Q: The target is a uracil DNA glycosylase superfamily protein from Gammaproteobacteria: MTKAASEQVTSVGYLGAARPRLALYLPHRPNGLAQLARAPSSQELVAANSNHWRKIVTLLSKVTSPDADDWRSFRDEELFLQTALCFAPALSHTALWHWIGGKDNLKRFSTLNHHAQPLPDCPTVSIDPDRHLLLTPYPDYRQLSNSVVENIRTALGQHGFYRQ

The starting minibinder is: GPYENITDEEFKLYFNPEEQFYLKIFKKENPKLYKKLFKKIKNAKNEEEFIGELDKFNEELDKFEKENQ

All structures and binding changes here are computed predictions rather than laboratory measurements.

With this binder as the reference, is the E10D/L13Q design a stronger or weaker binder?

A: Far weaker, by prediction. In the reference, binder E10 forms a salt bridge with target R142, while binder L13 lies against that arginine and hydrogen-bonds to it backbone to backbone. The new design has no reliable placement. A shorter acid and a polar replacement for leucine could each weaken the grip on the arginine.

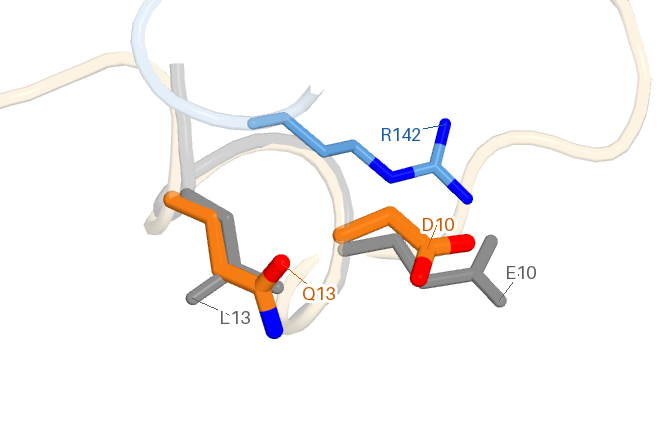
Binder swaps E10D/L13Q beside target R142, with old side chains gray, new ones orange and target residues blue. These views use one predicted model apiece and draw its polar contacts as dashes; a bond that most other predictions lack is treated as absent in the text.

Q: Would you expect Y14E/D55H to loosen the binder's hold?

A: Yes, the predicted hold loosens greatly, leaving the binding arrangement uncertain. Binder Y14 normally rests against target D140 and R142, and binder D55 hydrogen-bonds to target S50 beside H52. Glutamate would replace a broad ring with negative charge near target D140, though the histidine may also contribute.

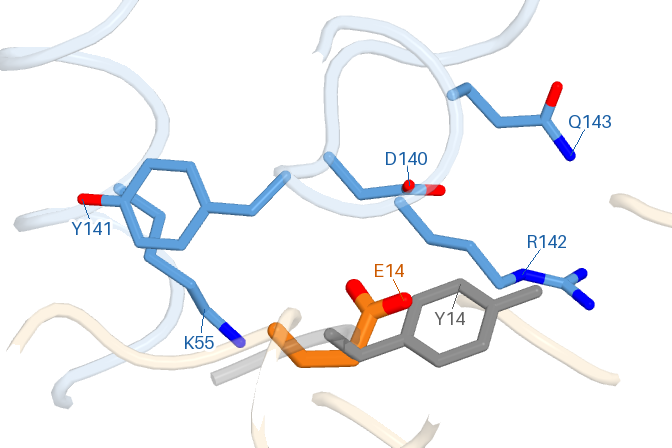
Binder swap Y14E among target K55, D140, Y141 and R142.

Q: Does Y14N/N46D still hold onto the target as well as the reference?

A: No, it is predicted to hold far less well, and cannot be placed with confidence. Asparagine probably covers less of target D140 and R142 than tyrosine does. Binder N46 only grazes target D104, but an aspartate there would bring like charges together.

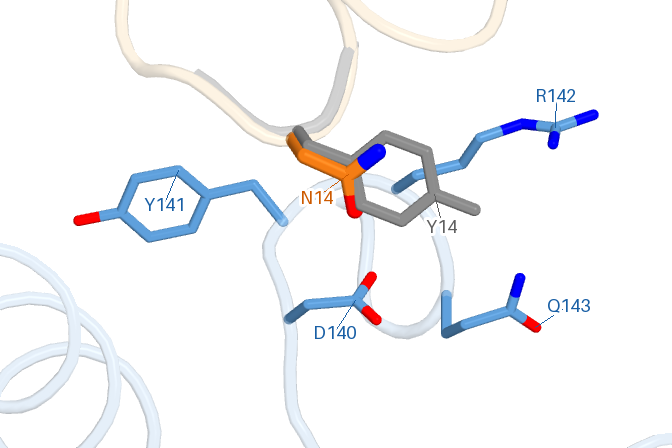
Binder swap Y14N, overlaid on the reference pose, near target D140, Y141 and R142.

Q: Should I expect E65G to leave binding intact, or change it?

A: Expect a change for the worse, with no dependable pose. Binder E65 hardly reaches target N51, so the contacts explain little. Glycine's flexibility may destabilize the binder's fourth helix, which carries much of the interface.

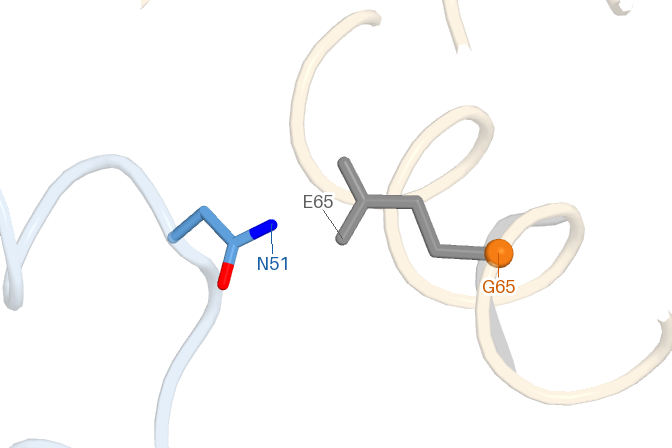
Binder swap E65G near target N51.

Q: Is E10S/I51E stronger or weaker than the reference?

A: Much weaker in the prediction, and its position on the target is unresolved. Serine cannot keep the salt bridge to target R142. Binder I51 sits against the rings of target H28 and Y138, where a glutamate would probably be costly to shield from water.

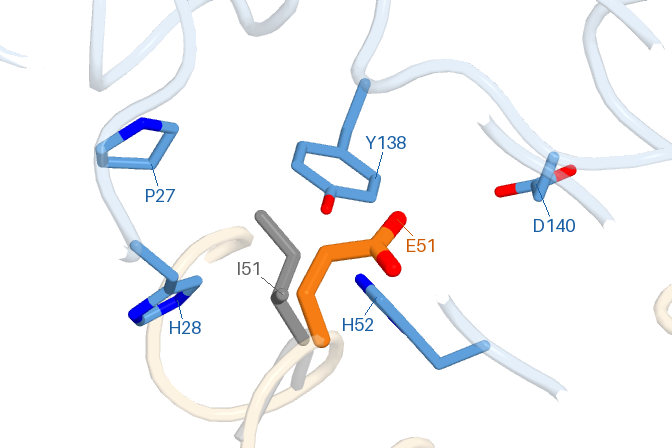
Binder swap I51E, overlaid on the reference pose, near target H28, Y138 and D140.

Q: Would you expect N16S/E47D to loosen the hold?

A: Yes, the modelled hold is far looser, with no trustworthy arrangement. Binder N16 leans on target Y141, and binder E47 hydrogen-bonds to the backbone of target K103, D104 and Y138. Both swaps shorten a side chain, so lost reach is plausible at either position.

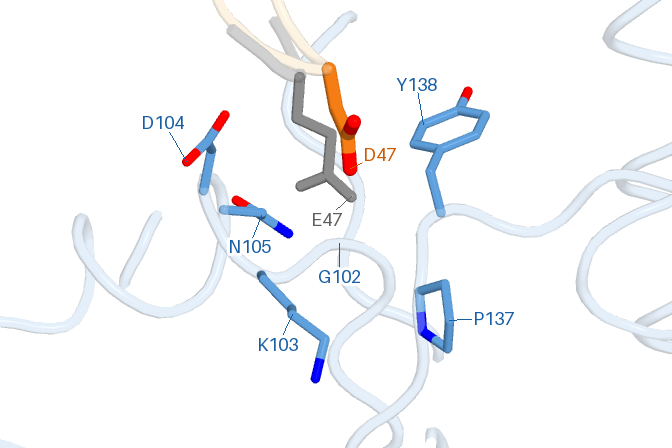
Binder swap E47D beside target G102, K103, D104 and Y138.

Q: Does D62M hold on as well as the reference?

A: No, it is computed to hold far less well, and no clear pose emerges. Binder D62 lies against target N51. That amide may prefer a small polar neighbour to a long hydrophobic one, although this contact hardly explains so large a drop.

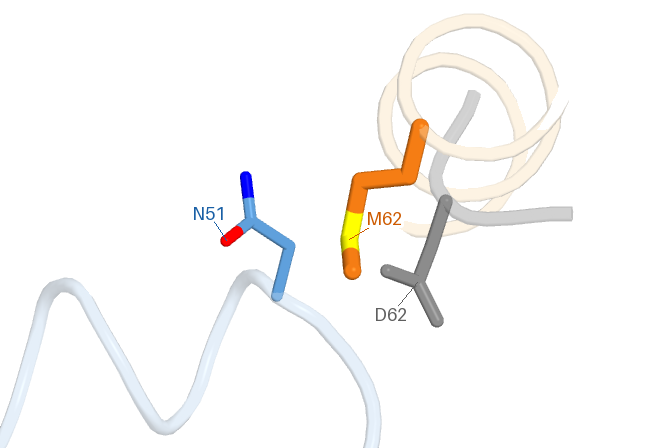
Binder swap D62M beside target N51.

Q: Should N46D/E65M leave binding intact, or change it?

A: Predicted binding changes greatly for the worse, and the placement becomes doubtful. Binder N46 and E65 merely brush target D104 and N51, respectively, so lost contacts are a poor explanation. Repulsion between the new aspartate and target D104 is one possibility.

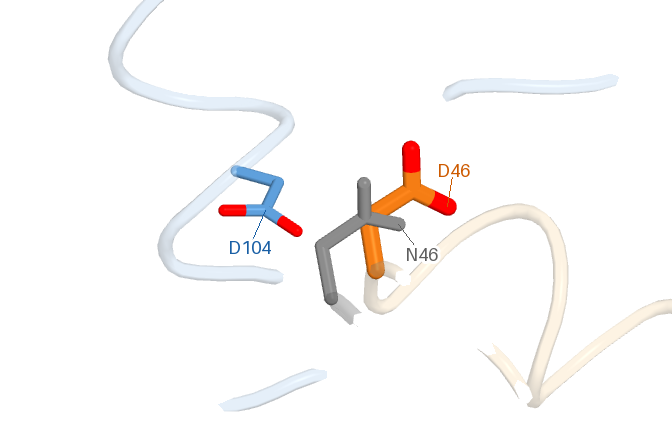
Binder swap N46D near target D104.

Q: Is N16L a stronger or weaker binder than the reference?

A: It is predicted to be far weaker, without a settled pose. Binder N16 occupies a loop touching target Y141, near the positively charged target R54. Leucine is similar in size but lacks a hydrogen-bonding side chain, so it may suit neither those surroundings nor the loop's shape.

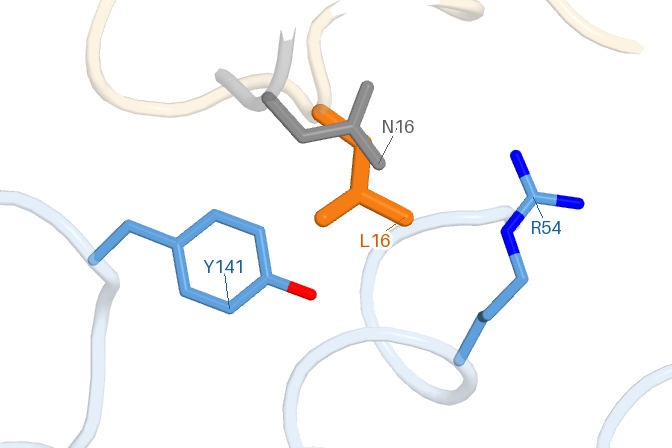
Binder swap N16L near target R54 and Y141.

Q: Would you expect F15Y/D55N to loosen the hold?

A: Yes, the computed hold loosens sharply, and the new contacts are uncertain. Binder F15 only skims target K55 and Y141, while binder D55 meets target S50 and H52. Asparagine could in principle keep the hydrogen bond to that serine, so the contacts do not explain why such mild swaps cost so much.

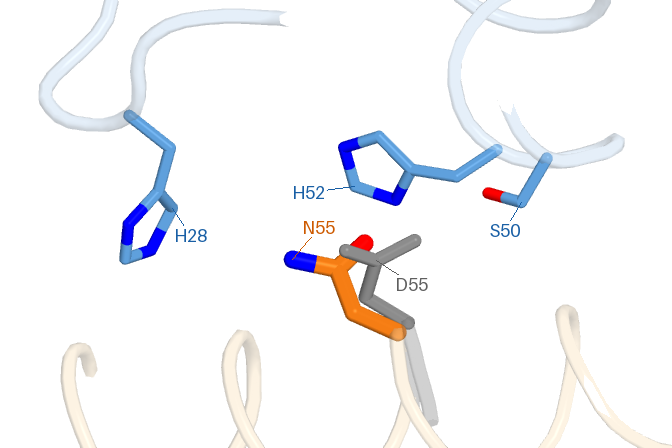
Binder swap D55N, overlaid on the reference pose, near target H28, S50 and H52.

Q: Does E48I/I51Y hold on as well as the reference?

A: Yes, and far better by prediction, so it becomes the reference. Binder E48 scarcely meets target H28 and D104, whereas I48 nestles against target P27, H28, D104 and R108, with a backbone hydrogen bond to that histidine. Binder Y51 gives up target H28, keeps Y138, reaches H52 and hydrogen-bonds to D140.

Elsewhere, binder E19, D55 and E59 gain hydrogen bonds to target N51, W53 and N31, respectively, while losses include binder N16's contact with target Y141. Replacing an acid near target D104 with a hydrophobic group plausibly helps, but this design cannot separate the swaps.

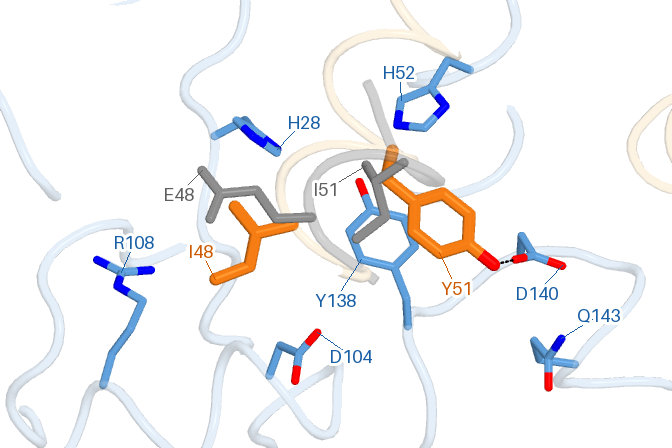
Binder swaps E48I/I51Y among target H28, H52, D104, R108, Y138 and D140.

Q: Should I expect E47N/I48F to leave binding intact, or change it?

A: Expect a large change for the worse. The binder shifts, and both positions leave their partners around target H28 and D104. Binder N47 instead hydrogen-bonds to the backbone of target A47, and binder F48 lies against target E44 and A47. Losing the acid may remove an anchor, or the ring may be too bulky for isoleucine's place.

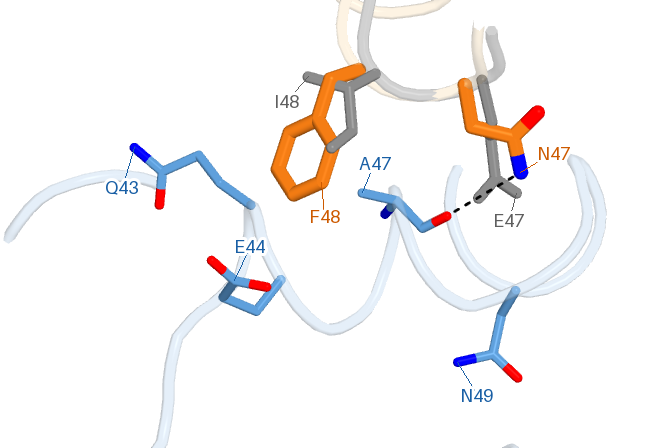
Binder swaps E47N/I48F near target E44 and A47, with the old binder laid onto the new pose.

Q: Is N16D/D55M stronger or weaker than the reference?

A: Stronger in the prediction, and both swaps join E48I/I51Y in the reference. Binder N16 has no steady partner beforehand, but D16 forms a salt bridge with target R54. Binder M55 trades aspartate's hydrogen bonds to target S50 and W53 for a seat against the rings of target H28, H52 and W53, which suit a flexible hydrophobic chain. Either swap could supply the gain.

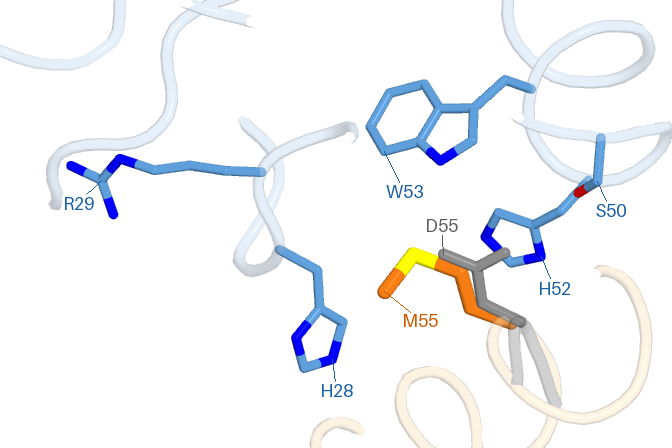
Binder swap D55M among target H28, S50, H52 and W53.

Q: Would you expect I48E/N58Y to loosen the hold?

A: Yes, the predicted hold loosens. Binder E48 keeps the backbone hydrogen bond to target H28 but loses isoleucine's contacts with target P27, D104, N105 and R108. Binder Y58 touches target K55 as well as H52, while binder Y14 loses its backbone bond to that lysine. Lost hydrophobic packing is a likely cause, though the new tyrosine may share the blame.

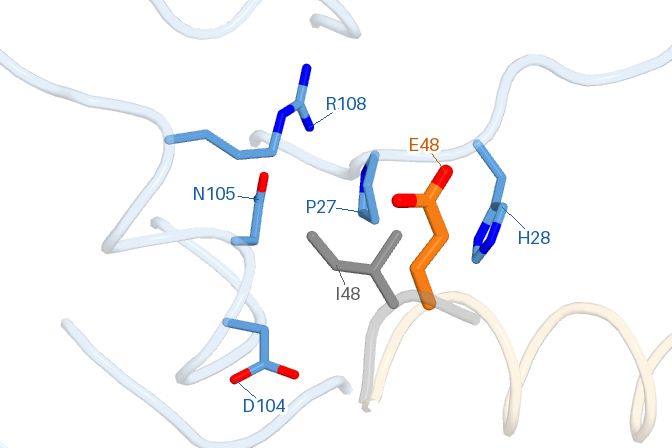
Binder swap I48E among target P27, H28, D104, N105 and R108.

Q: Does F15D/Y51V still hold on as well as the reference?

A: No, it is modelled to hold less well. Binder F15 makes only glancing contact with target K55, and D15 settles against target Y141. Binder V51 touches target H28 and Y138 but lacks tyrosine's hydrogen bond to target D140. Valine may underfill the site, or removing phenylalanine may unsettle the binder's loop.

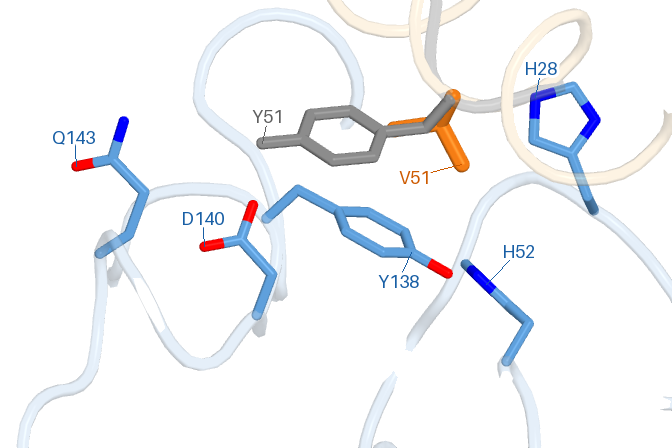
Binder swap Y51V near target H28, Y138 and D140.

Q: Should L13A/E47D leave binding intact, or change it?

A: Predicted binding stays about intact, and the reference is unchanged. Binder A13 loses most of leucine's contact with target R142, while binder D47 preserves the hydrogen bonds to the backbone of target K103 and D104. The shorter acid seems adequate here. That casts suspicion on the serine in N16S/E47D, although the surrounding sequence differs.

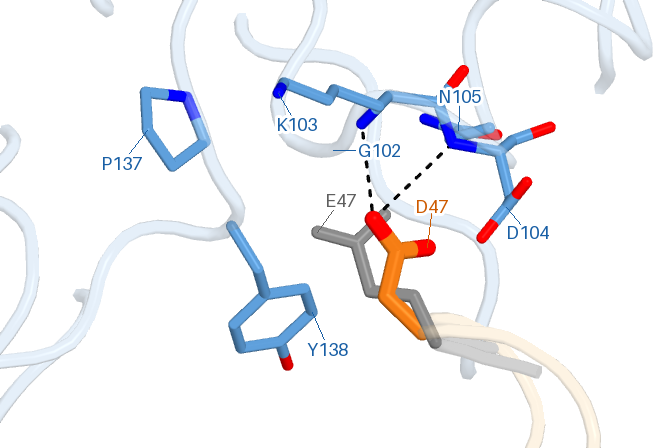
Binder swap E47D near target G102, K103, D104 and N105.

Q: Is N58S a stronger or weaker binder than the reference?

A: Neither: it is predicted to be about on par, and is not carried forward. Binder N58 rests on target H52, whereas S58 just grazes target S50 and H52. Asparagine's packing apparently contributes little.

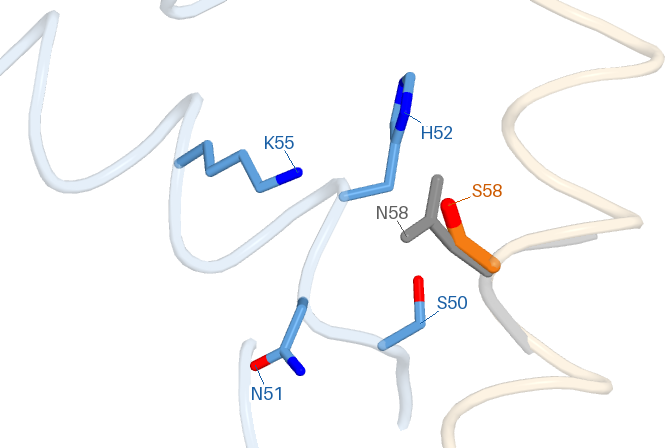
Binder swap N58S near target S50, N51, H52 and K55.

Q: Would you expect Y51I to loosen the hold?

A: No, the predicted hold tightens, making this the reference. Restoring binder I51 sacrifices the hydrogen bond to target D140 but regains target H28 alongside Y138. Binder E10's salt bridge and L13's backbone bond to target R142 also return. Isoleucine may fit between the rings in a way that seats the whole binder better. This suggests that E48I drives the gain in E48I/I51Y, and that the lost hydrogen bond alone does not explain F15D/Y51V.

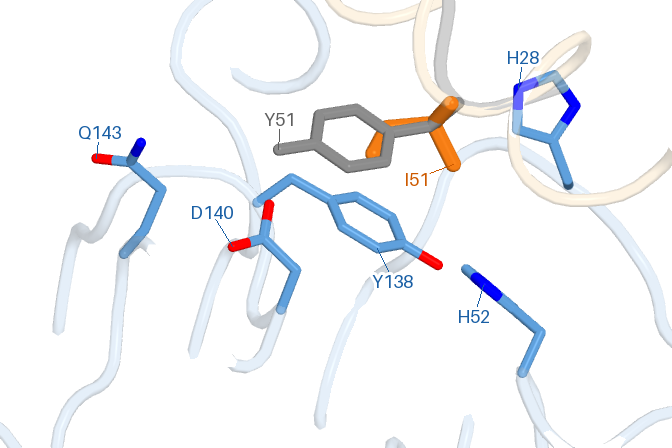
Binder swap Y51I among target H28, H52, Y138 and D140.

Q: Which design is best overall?

A: The one carrying N16D/E48I/D55M, which has a confidently modelled interface and far better predicted binding than the start: GPYENITDEEFKLYFDPEEQFYLKIFKKENPKLYKKLFKKIKNAKNEIEFIGELMKFNEELDKFEKENQ

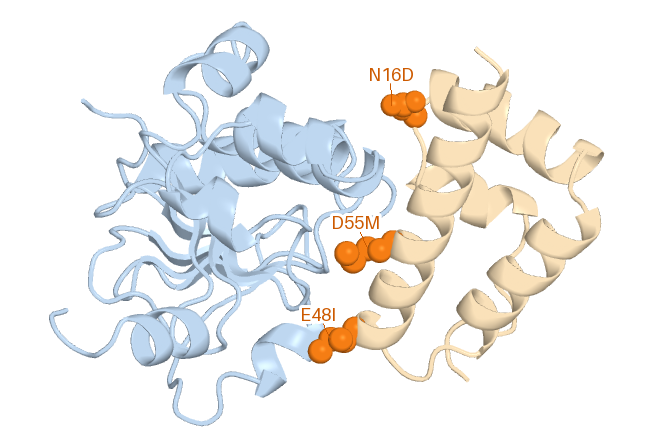
The whole complex, with the target pale blue, the binder pale orange and the side chains changed by N16D/E48I/D55M as orange spheres.

Q: What does this target want from a binder?

A: The predictions favor nonaromatic hydrophobic side chains along the binder's fourth helix: I48 against target P27, D104 and R108, I51 against target H28 and Y138, and M55 against target H28, H52 and W53.

Around that patch, they favor well-placed acids. Binder E10 pairs with target R142, binder D16 with target R54, and binder E19 with target R54 and K55. Binder D62 hydrogen-bonds to target N51, and either acid at binder position 47 can engage the backbone of target K103 and D104. Binder Y14 adds a ring against target D140 and R142, while binder positions 13 and 58 appear to tolerate smaller residues.

Single swaps argue against leucine at binder position 16, methionine at 62 and glycine at 65, and prefer isoleucine to tyrosine at 51. Paired swaps warn, less decisively, against losing the ring at 14, placing acids at 46, 48 or 51, or combining a neutral 47 with a bulky aromatic 48.